Reading an antibody interface on an Actinomyces LysM protein

A helical tryptophan, contacted by several residues of the antibody's light chain, is the most distinctive feature of this site. The target is a LysM peptidoglycan-binding domain-containing protein from Actinomyces, and the binder is an antibody Fv. All structures and binding effects described here are computed, and none has been measured.

Target sequence: MEPGDSGTGSPADRAPDGSATGRHVVVRGESLWSITAGLLPQDAGNAGIARAWPVLYRANAQTIGPDPSLITPGTVLTIPADLPGLEPAAGAQPG

Starting Fv: VH: EVQLQESGPSLVKPSQTLSLTCSVTGDADEDEVWSWIRKFPGNKLEYMGYITDDGFPYYHPSLKSRISITRDTSKNQHYLQLSSVTTEDTATYYCANNDFDYWGEGTLVTVSA VL: DIVLTQSPATLSVTPGDSVSLSCRASQSISNALHWYQQKSHESPRLLIKYANKLESGIPSRFSGSGSGTDFTLSINSVETEDFGMYFCQQSYQLPFTFGGGTKLEIK

Structure prediction before any mutation:
């Protein structure tokens, strides 16, 4: 049980307001690539994802460990505010 | 338009290092991500890896101990090195961008004694 | 690695026939599936990205459908220029993987 989980809401959802501290709970079948793809607009393409996912890894390297390809379901990832290509929360007041 | 051309030796001996160059001409975005793909006899395609504009590579796990992808931005070139080759590395090698809408012509590399 | 299984391996048709090519993924890949054509002595050519988005310059007789694990490339009224190999490829996760291909050949 993890009381005080500040990434409340659906585990797969970004925090649209104040996007600087969003969280993502890894689900089965996901990878850092696919998680990053879900955070970016589709027109970022493979190139955008390739530039961004290492930043997501770096922000979570202590949790993930030395092999970025080995993430387990249930792991809570911090979404860094400086993720390349991350859109400001659509439909929310910009900060 | 963007053109990609692979170059390098067509014959490499086992245990040597395969080295290829991808030359890019035309109006490529400076933040493009460049990939290497190979096609084995029998039409099996394998994604080998990429390198980003700031030099961060990704390598297929099965190749990680033997592969290096590098770039020289001043020459608009990207390089593939694959060490300790065997006959199983015989393939047509392609460079492409990471969204695969630009492909080089491909170059056949045969690994043979 | 995500395995993509294409079927059939070979499809023999007469020009004018309509055909469907199948690609099945070993796990859900959402819509991150792309289709390529490769003719003899040519490089692969992107036809469809993200399951159903036709690339610019590709004839409208090509279409794609599916999501999750089951994907289809359809060619309405095959023309002689369409004969060659067809590959699916997933970009849902690294490493990207390709299907084994379907050869479209003249009957």
């Amino acid at each position: 049980m993890e009381p005080g989980d500040s990434g409340t809401g659906s585990p797969a959802d970004r925090a649209p307001d104040g996007s600087a501290t969003g969280r993502h709970v890894v689900v089965r079948g996901e990878s850092l690539w696919s998680i990053t793809a879900g955070l970016l607009p589709q027109d970022a393409g493979n190139a955008g994802i390739a530039r961004a996912w290492p930043v997501l890894y770096r922000a979570n390297a202590q949790t993930i460990g030395p092999d970025p390809s080995l993430i387990t379901p249930g792991t809570v990832l911090t979404i860094p505010a400086d993720l390349p290509g991350l859109e400001p929360a659509a439909g929310a007041q910009p900060g | 338009e963007v053109q990609l051309q692979e170059s390098g030796p067509s014959l490499v001996k086992p245990s040597q290092t395969l080295s290829l160059t991808c030359s890019v001409t035309g109006d490529a975005d400076e933040d493009e991500v460049w990939s290497w793909i190979r096609k084995f006899p029998g039409n099996k395609l394998e994604y080998m890896g990429y390198i980003t504009d700031d030099g961060f590579p990704y390598y297929h796990p099965s190749l990680k101990s033997r592969i290096s992808i590098t770039r020289d931005t001043s020459k608009n070139q990207h390089y593939l090195q694959l060490s300790s080759v065997t006959t199983e590395d015989t393939a047509t090698y392609y460079c492409a961008n990471n969204d695969f809408d630009y492909w080089g012509e491909g170059t056949l590399v045969t690994v043979s004694a | 690695d995500i395995v993509l299984t294409q079927s059939p391996a070979t499809l023999s048709v007469t020009p004018g026939d309509s055909v469907s090519l199948s690609c099945r993924a070993s796990q859900s890949i959402s819509n991150a599936l792309h289709w390529y054509q490769q003719k003899s002595h040519e490089s692969p050519r992107l036809l469809i990205k993200y399951a159903n988005k036709l690339e610019s310059g590709i004839p409208s007789r090509f279409s794609g459908s599916g999501s999750g694990t089951d994907f289809t490339l359809s060619i309405n009224s095959v023309e002689t220029e369409d004969f060659g190999m067809y590959f699916c490829q997933q970009s849902y996760q690294l490493p990207f993987t390709f299907g084994g291909g379907t050869k479209l050949e003249i009957k």

HC and LC mark the binder's heavy and light chains, each numbered sequentially. In the starting model, LC CDR3 meets that tryptophan, target W33, while HC CDR3 holds target N46. HC CDR1 and CDR2 cover the helix carrying target A47, A50, R51, W53 and P54. Each mutant is built on the running best, initially the starting Fv.

The first mutant is HC N98E + D99N. Both original residues touch and hydrogen-bond to target N46, and HC D99 also lies against target G45. With these substitutions, the Fv is predicted to bind more loosely. HC E98 keeps its backbone hydrogen bond and adds a bond to target A47, but HC N99 only grazes target N46. A carboxylate probably suits this stretch of target backbone better than a neutral amide.

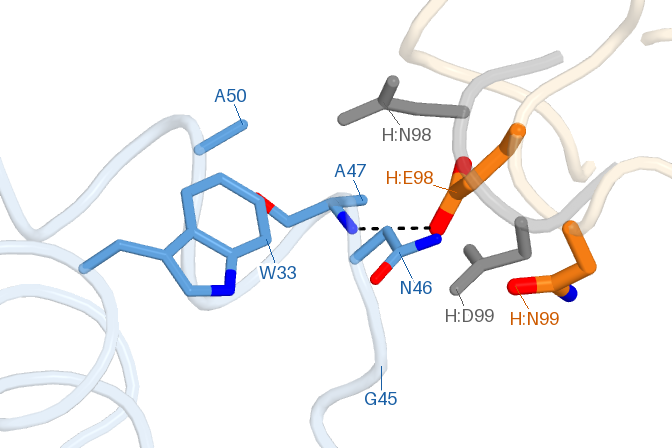
HC N98E + D99N near target G45, N46 and A47, with old side chains gray, new ones orange and target residues blue. Only one of the repeated predictions is pictured each time, with dashes for its possible hydrogen bonds; the description keeps to bonds found in a majority of the models.

In HC D53E + LC I29V, the original aspartate just brushes target R51 and the isoleucine has no lasting contact. In terms of predicted binding, the pair is neither a gain nor a loss, and it is not kept. The longer glutamate reaches target R51, while LC L94 loses target W53, so small effects may cancel.

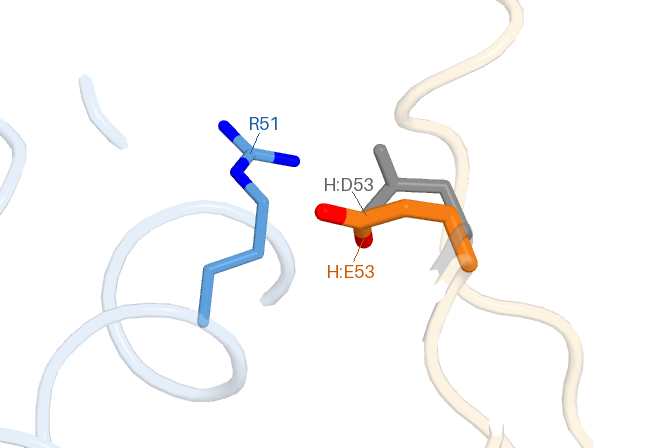
HC D53E beside target R51.

Next is HC Y50G + HC N98S + LC L94Q. The tyrosine rests on target A50 and hydrogen-bonds to target W53, the asparagine holds target N46, and the leucine touches target W33 and W53. The modelled interaction loses strength against the running best. Glycine makes no stable contact, serine retains only the backbone hydrogen bond, and glutamine keeps only target W33. Lost packing is a plausible cause, though it cannot be assigned to one position.

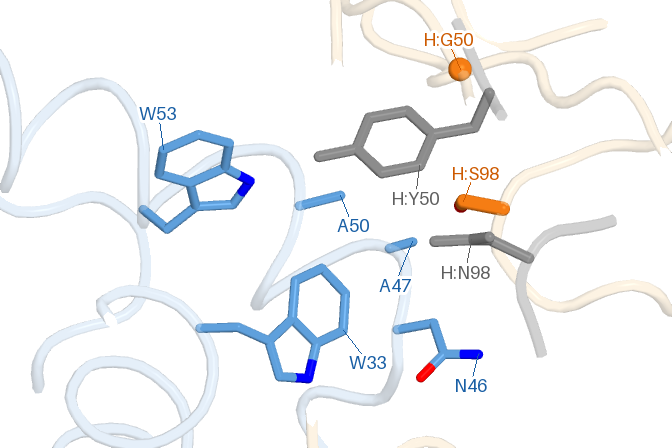
HC Y50G + N98S with target W33, N46, A50 and W53.

HC N98P + LC S30G + LC N31S replaces the same asparagine at target N46, a serine with no regular contact, and an asparagine that skims target Q42. The Fv is expected to bind about as before, so the running best stands. Proline preserves the backbone hydrogen bond to target N46 and leans on target A47. Since proline has no backbone NH, that bond presumably uses its carbonyl, which would help explain why the asparagine is replaceable.

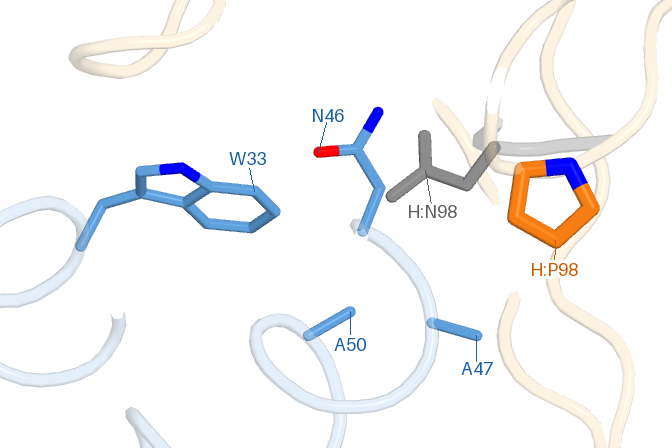
HC N98P among target W33, N46, A47 and A50.

HC Y50M + LC F96L exchanges the tyrosine at target A50 and W53 and a phenylalanine lying against target W33 and N46. For computed binding, this is a step backward. Methionine touches target W33, A50 and W53 but lacks the hydrogen bond, and leucine no longer reaches target N46. Hydrophobic contact alone seems an incomplete substitute for these rings.

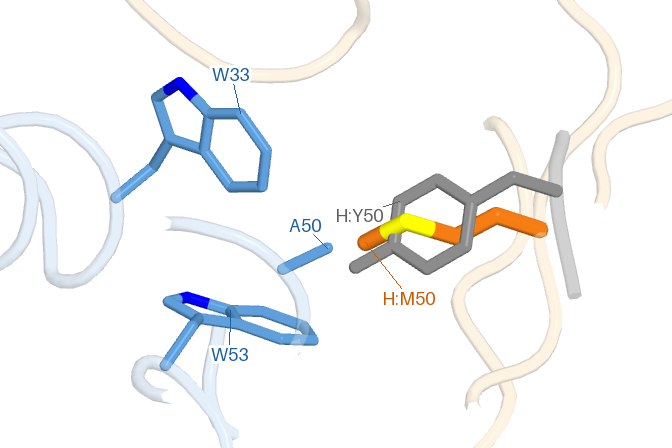
HC Y50M with target W33, A50 and W53.

HC Y50I + F56G + N98Y changes the residues contacting target A50 and W53, target P54, and target N46, respectively. The predicted interaction loses a great deal of strength. No reliable binding arrangement emerges, so there are no new contacts to interpret. Removing rings from HC CDR2 while adding bulk to HC CDR3 may spoil the fit.

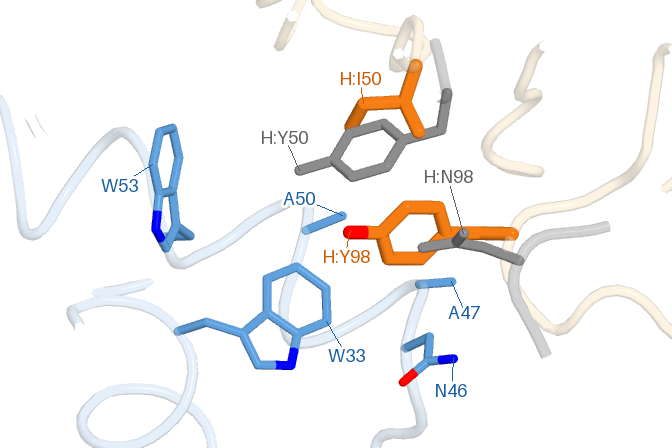
HC Y50I + N98Y with target W33, N46, A50 and W53.

HC N98Q + LC L94W enlarges the asparagine at target N46 and the leucine spanning target W33 and W53. Once both are in place, the Fv is predicted to bind much more loosely. It sits differently on the target: glutamine touches target N46, A47 and A50 without the backbone hydrogen bond, and the new tryptophan contacts only target W53. The extra volume may push the partners out of register.

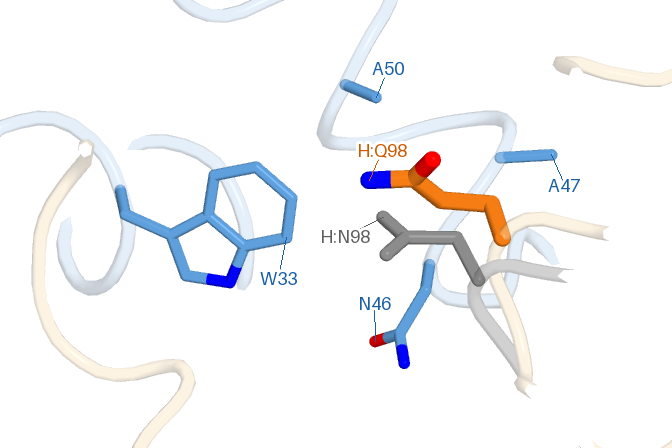
HC N98Q near target N46, A47 and A50.

HC D99Y + LC L94S replaces the aspartate bonded to the target N46 backbone and that same leucine at the target's tryptophans. In modelled binding, this is a large step backward. The complex cannot be placed with confidence, so any explanation rests on chemistry alone: tyrosine is a poor mimic of a compact carboxylate, and serine offers little hydrophobic surface.

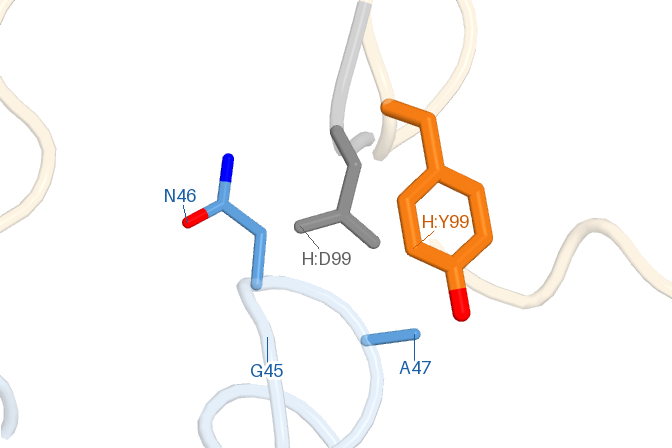
HC D99Y beside target G45, N46 and A47.

HC D31W + D99V removes an aspartate salt-bridged to target R51 and the one at target G45 and N46. The computed interaction is weaker than that of the running best. Tryptophan finds no lasting contact, valine touches target N46 without hydrogen bonding, and neighboring HC N98 loses its hold on that residue. New hydrogen bonds elsewhere apparently do not make up the difference.

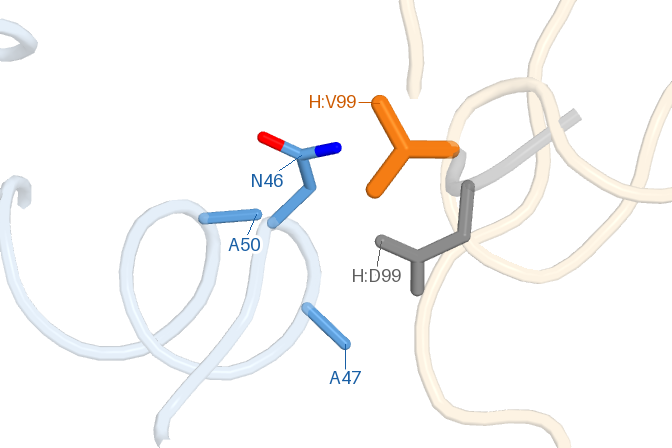
HC D99V near target N46, A47 and A50, with the old binder laid onto the new pose.

In HC D101Y + LC L94M, the aspartate has no regular target contact, while the leucine touches target W33 and W53. With this pair, the Fv is predicted to bind more tightly, and it becomes the running best. HC Y101 also stays off the target, and methionine contacts only target W33. These contacts do not explain the gain, though an indirect effect on the shape of HC CDR3 is possible.

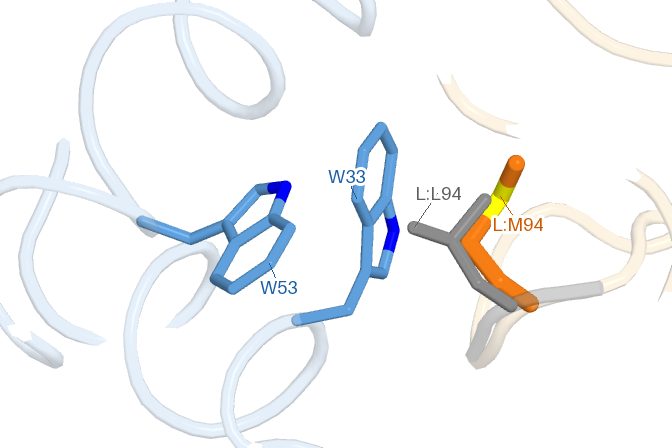
LC L94M with target W33 and W53.

LC L33F + M94L changes a leucine with no stable target contact and reverts the methionine lying on target W33. For predicted binding, this is neither an advance nor a setback, so LC M94 stays. Phenylalanine gains no contact, and the restored leucine touches target W33. Leucine and methionine look interchangeable here, which hints that HC D101Y mattered in the previous mutant, although LC L33F clouds the comparison.

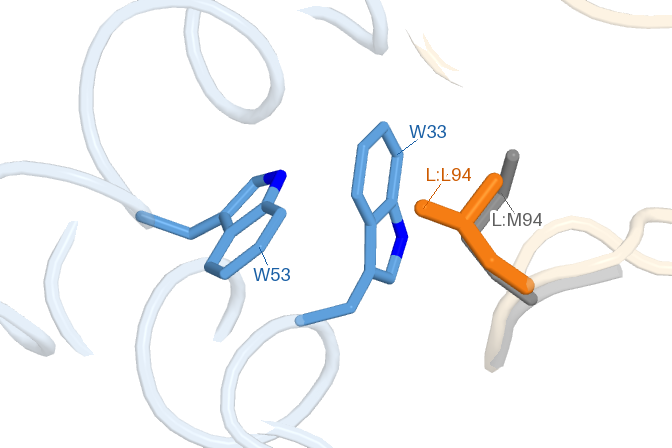
LC M94L with target W33 and W53.

HC V33W + LC Y50S alters a valine seated on target A47 and A50 and a tyrosine against target Q42. The modelled interaction weakens sharply. Tryptophan spreads onto target W33 and N46 as well, but the Fv shifts, HC N98 loses its backbone hydrogen bond, and serine falls short of target Q42. The alanine patch probably leaves little room for a large ring, and the missing tyrosine may add to the cost.

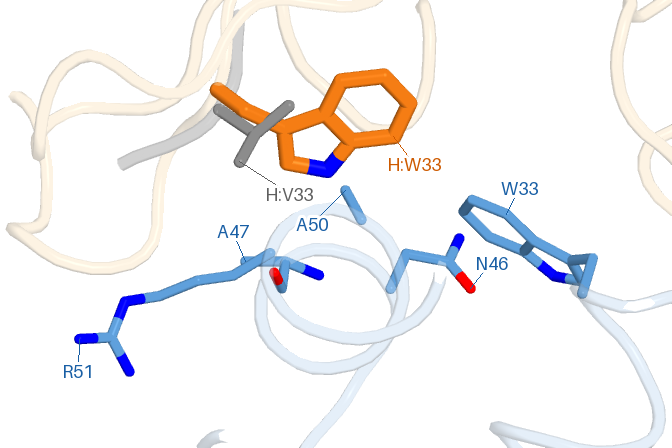
HC V33W among target W33, N46, A47, A50 and R51.

HC D31Y + V33L replaces the salt-bridge partner of target R51 and the valine on the target's alanines. This Fv is expected to bind more loosely than the running best. Tyrosine only skims target A47 and R51. Leucine additionally reaches target N46, while HC D99 loses target G45 and its hydrogen bond to the target A47 backbone. Even modest growth at HC 33 may crowd HC CDR3.

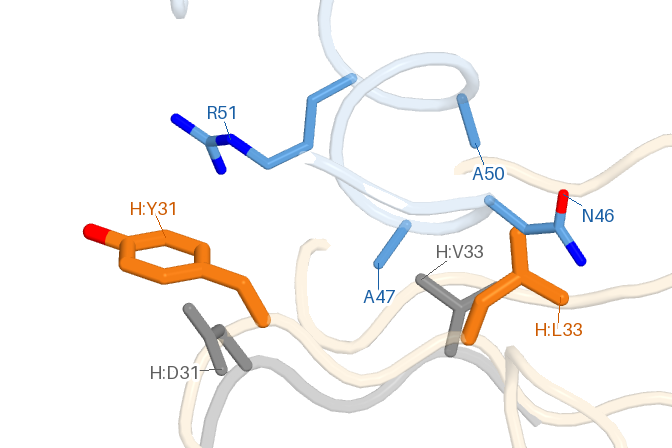
HC D31Y + V33L near target N46, A47, A50 and R51, with the old binder superposed on the new pose.

Now take HC Y50F + D99P. In the running best, the tyrosine touches target W33 and A50 and hydrogen-bonds to target W53, while the aspartate bonds to the backbone of target N46 and A47. In predicted binding, this is a major step backward. The Fv moves, leaving phenylalanine against the target's tryptophans and proline against target N46. Neither side chain can hydrogen-bond, which likely contributes to the loss.

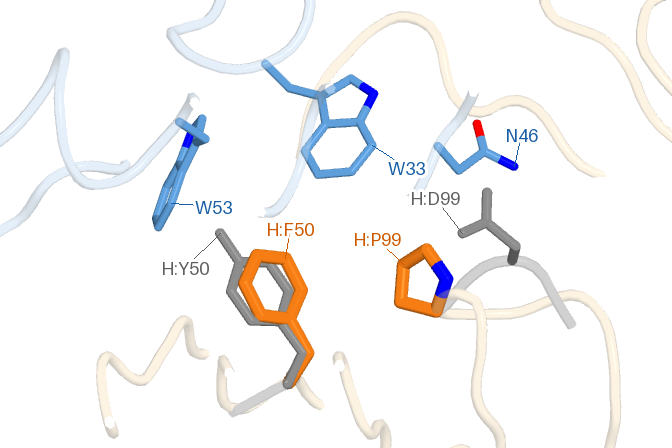
HC Y50F + D99P near target W33, N46 and W53, with the old binder overlaid on the new pose.

HC D99S + F100Q changes that backbone-binding aspartate and a phenylalanine that just brushes target N46. The computed interaction loses much of its strength. Serine only grazes target A47, glutamine has no lasting contact, and HC N98 loses its backbone hydrogen bond. Serine probably lacks the reach and charge needed here, and the phenylalanine may have supported the loop.

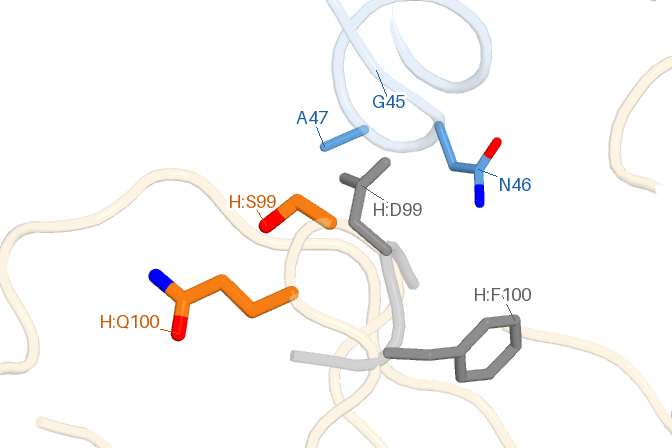
HC D99S + F100Q beside target G45, N46 and A47.

HC D31K + HC T52L + LC L33F replaces the aspartate paired with target R51, a threonine on target A50, and a leucine with no regular contact. With all three adopted, the Fv is predicted to bind more tightly and becomes the running best. Lysine gives up the salt bridge but keeps the backbone hydrogen bond to target R51. HC L52 covers target A50 and R51, LC F33 stays off the target, and LC N31 gains a hydrogen bond to target Q42. Broader packing on the helix and the new bond may outweigh the lost charge pair, but no single substitution can be credited.

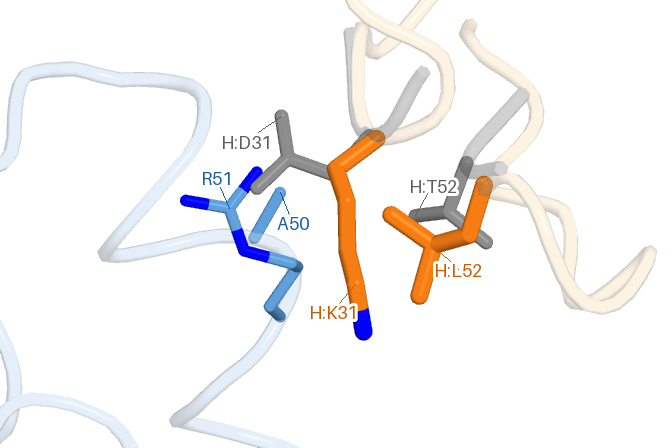
HC D31K + T52L with target A50 and R51.

The best design overall carries HC D31K + T52L + D101Y and LC L33F + L94M. It is predicted to bind far better than the starting Fv, and its interface is modelled with confidence.

Final Fv: VH: EVQLQESGPSLVKPSQTLSLTCSVTGDADEKEVWSWIRKFPGNKLEYMGYILDDGFPYYHPSLKSRISITRDTSKNQHYLQLSSVTTEDTATYYCANNDFYYWGEGTLVTVSA VL: DIVLTQSPATLSVTPGDSVSLSCRASQSISNAFHWYQQKSHESPRLLIKYANKLESGIPSRFSGSGSGTDFTLSINSVETEDFGMYFCQQSYQMPFTFGGGTKLEIK

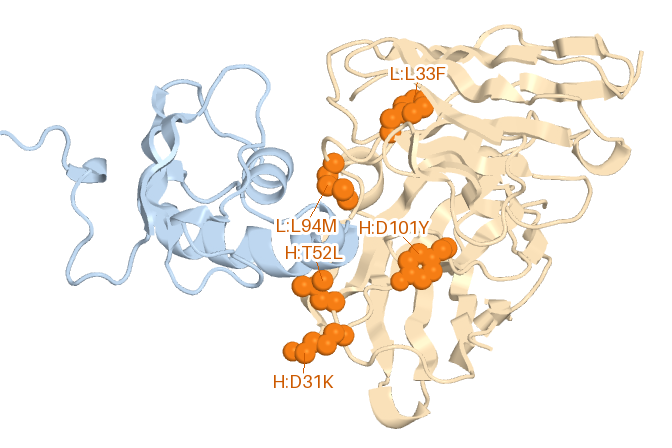
The whole final complex, with the target pale blue, the binder pale orange and side chains that differ from the start as orange spheres.

So what does this target want? Every mutant combines substitutions, so preferences at single positions are inferences. The predictions most consistently favor aspartate at HC 99, bonded to the backbone of target N46 and A47, and tyrosine at HC 50, offering a ring to target W33 and A50 and a hydrogen bond to target W53. Every mutant replacing either is predicted to bind more weakly. HC 98 supplies a backbone bond to target N46 and appears to accept asparagine or proline.

Along the target helix, the models favor a small valine at HC 33, accommodate leucine at HC 52, and retain phenylalanine at HC 56 against target W53 and P54. At HC 31, aspartate and lysine both preserve the backbone bond to target R51, and the salt bridge seems dispensable. Target W33 is well served by leucine or methionine at LC 94, with LC F96 and the LC S91 backbone alongside, while LC N31 and Y50 engage target Q42. The predictions argue against large aromatics at HC 31, extra bulk at HC 33 or HC 98, and polar residues or tryptophan at LC 94.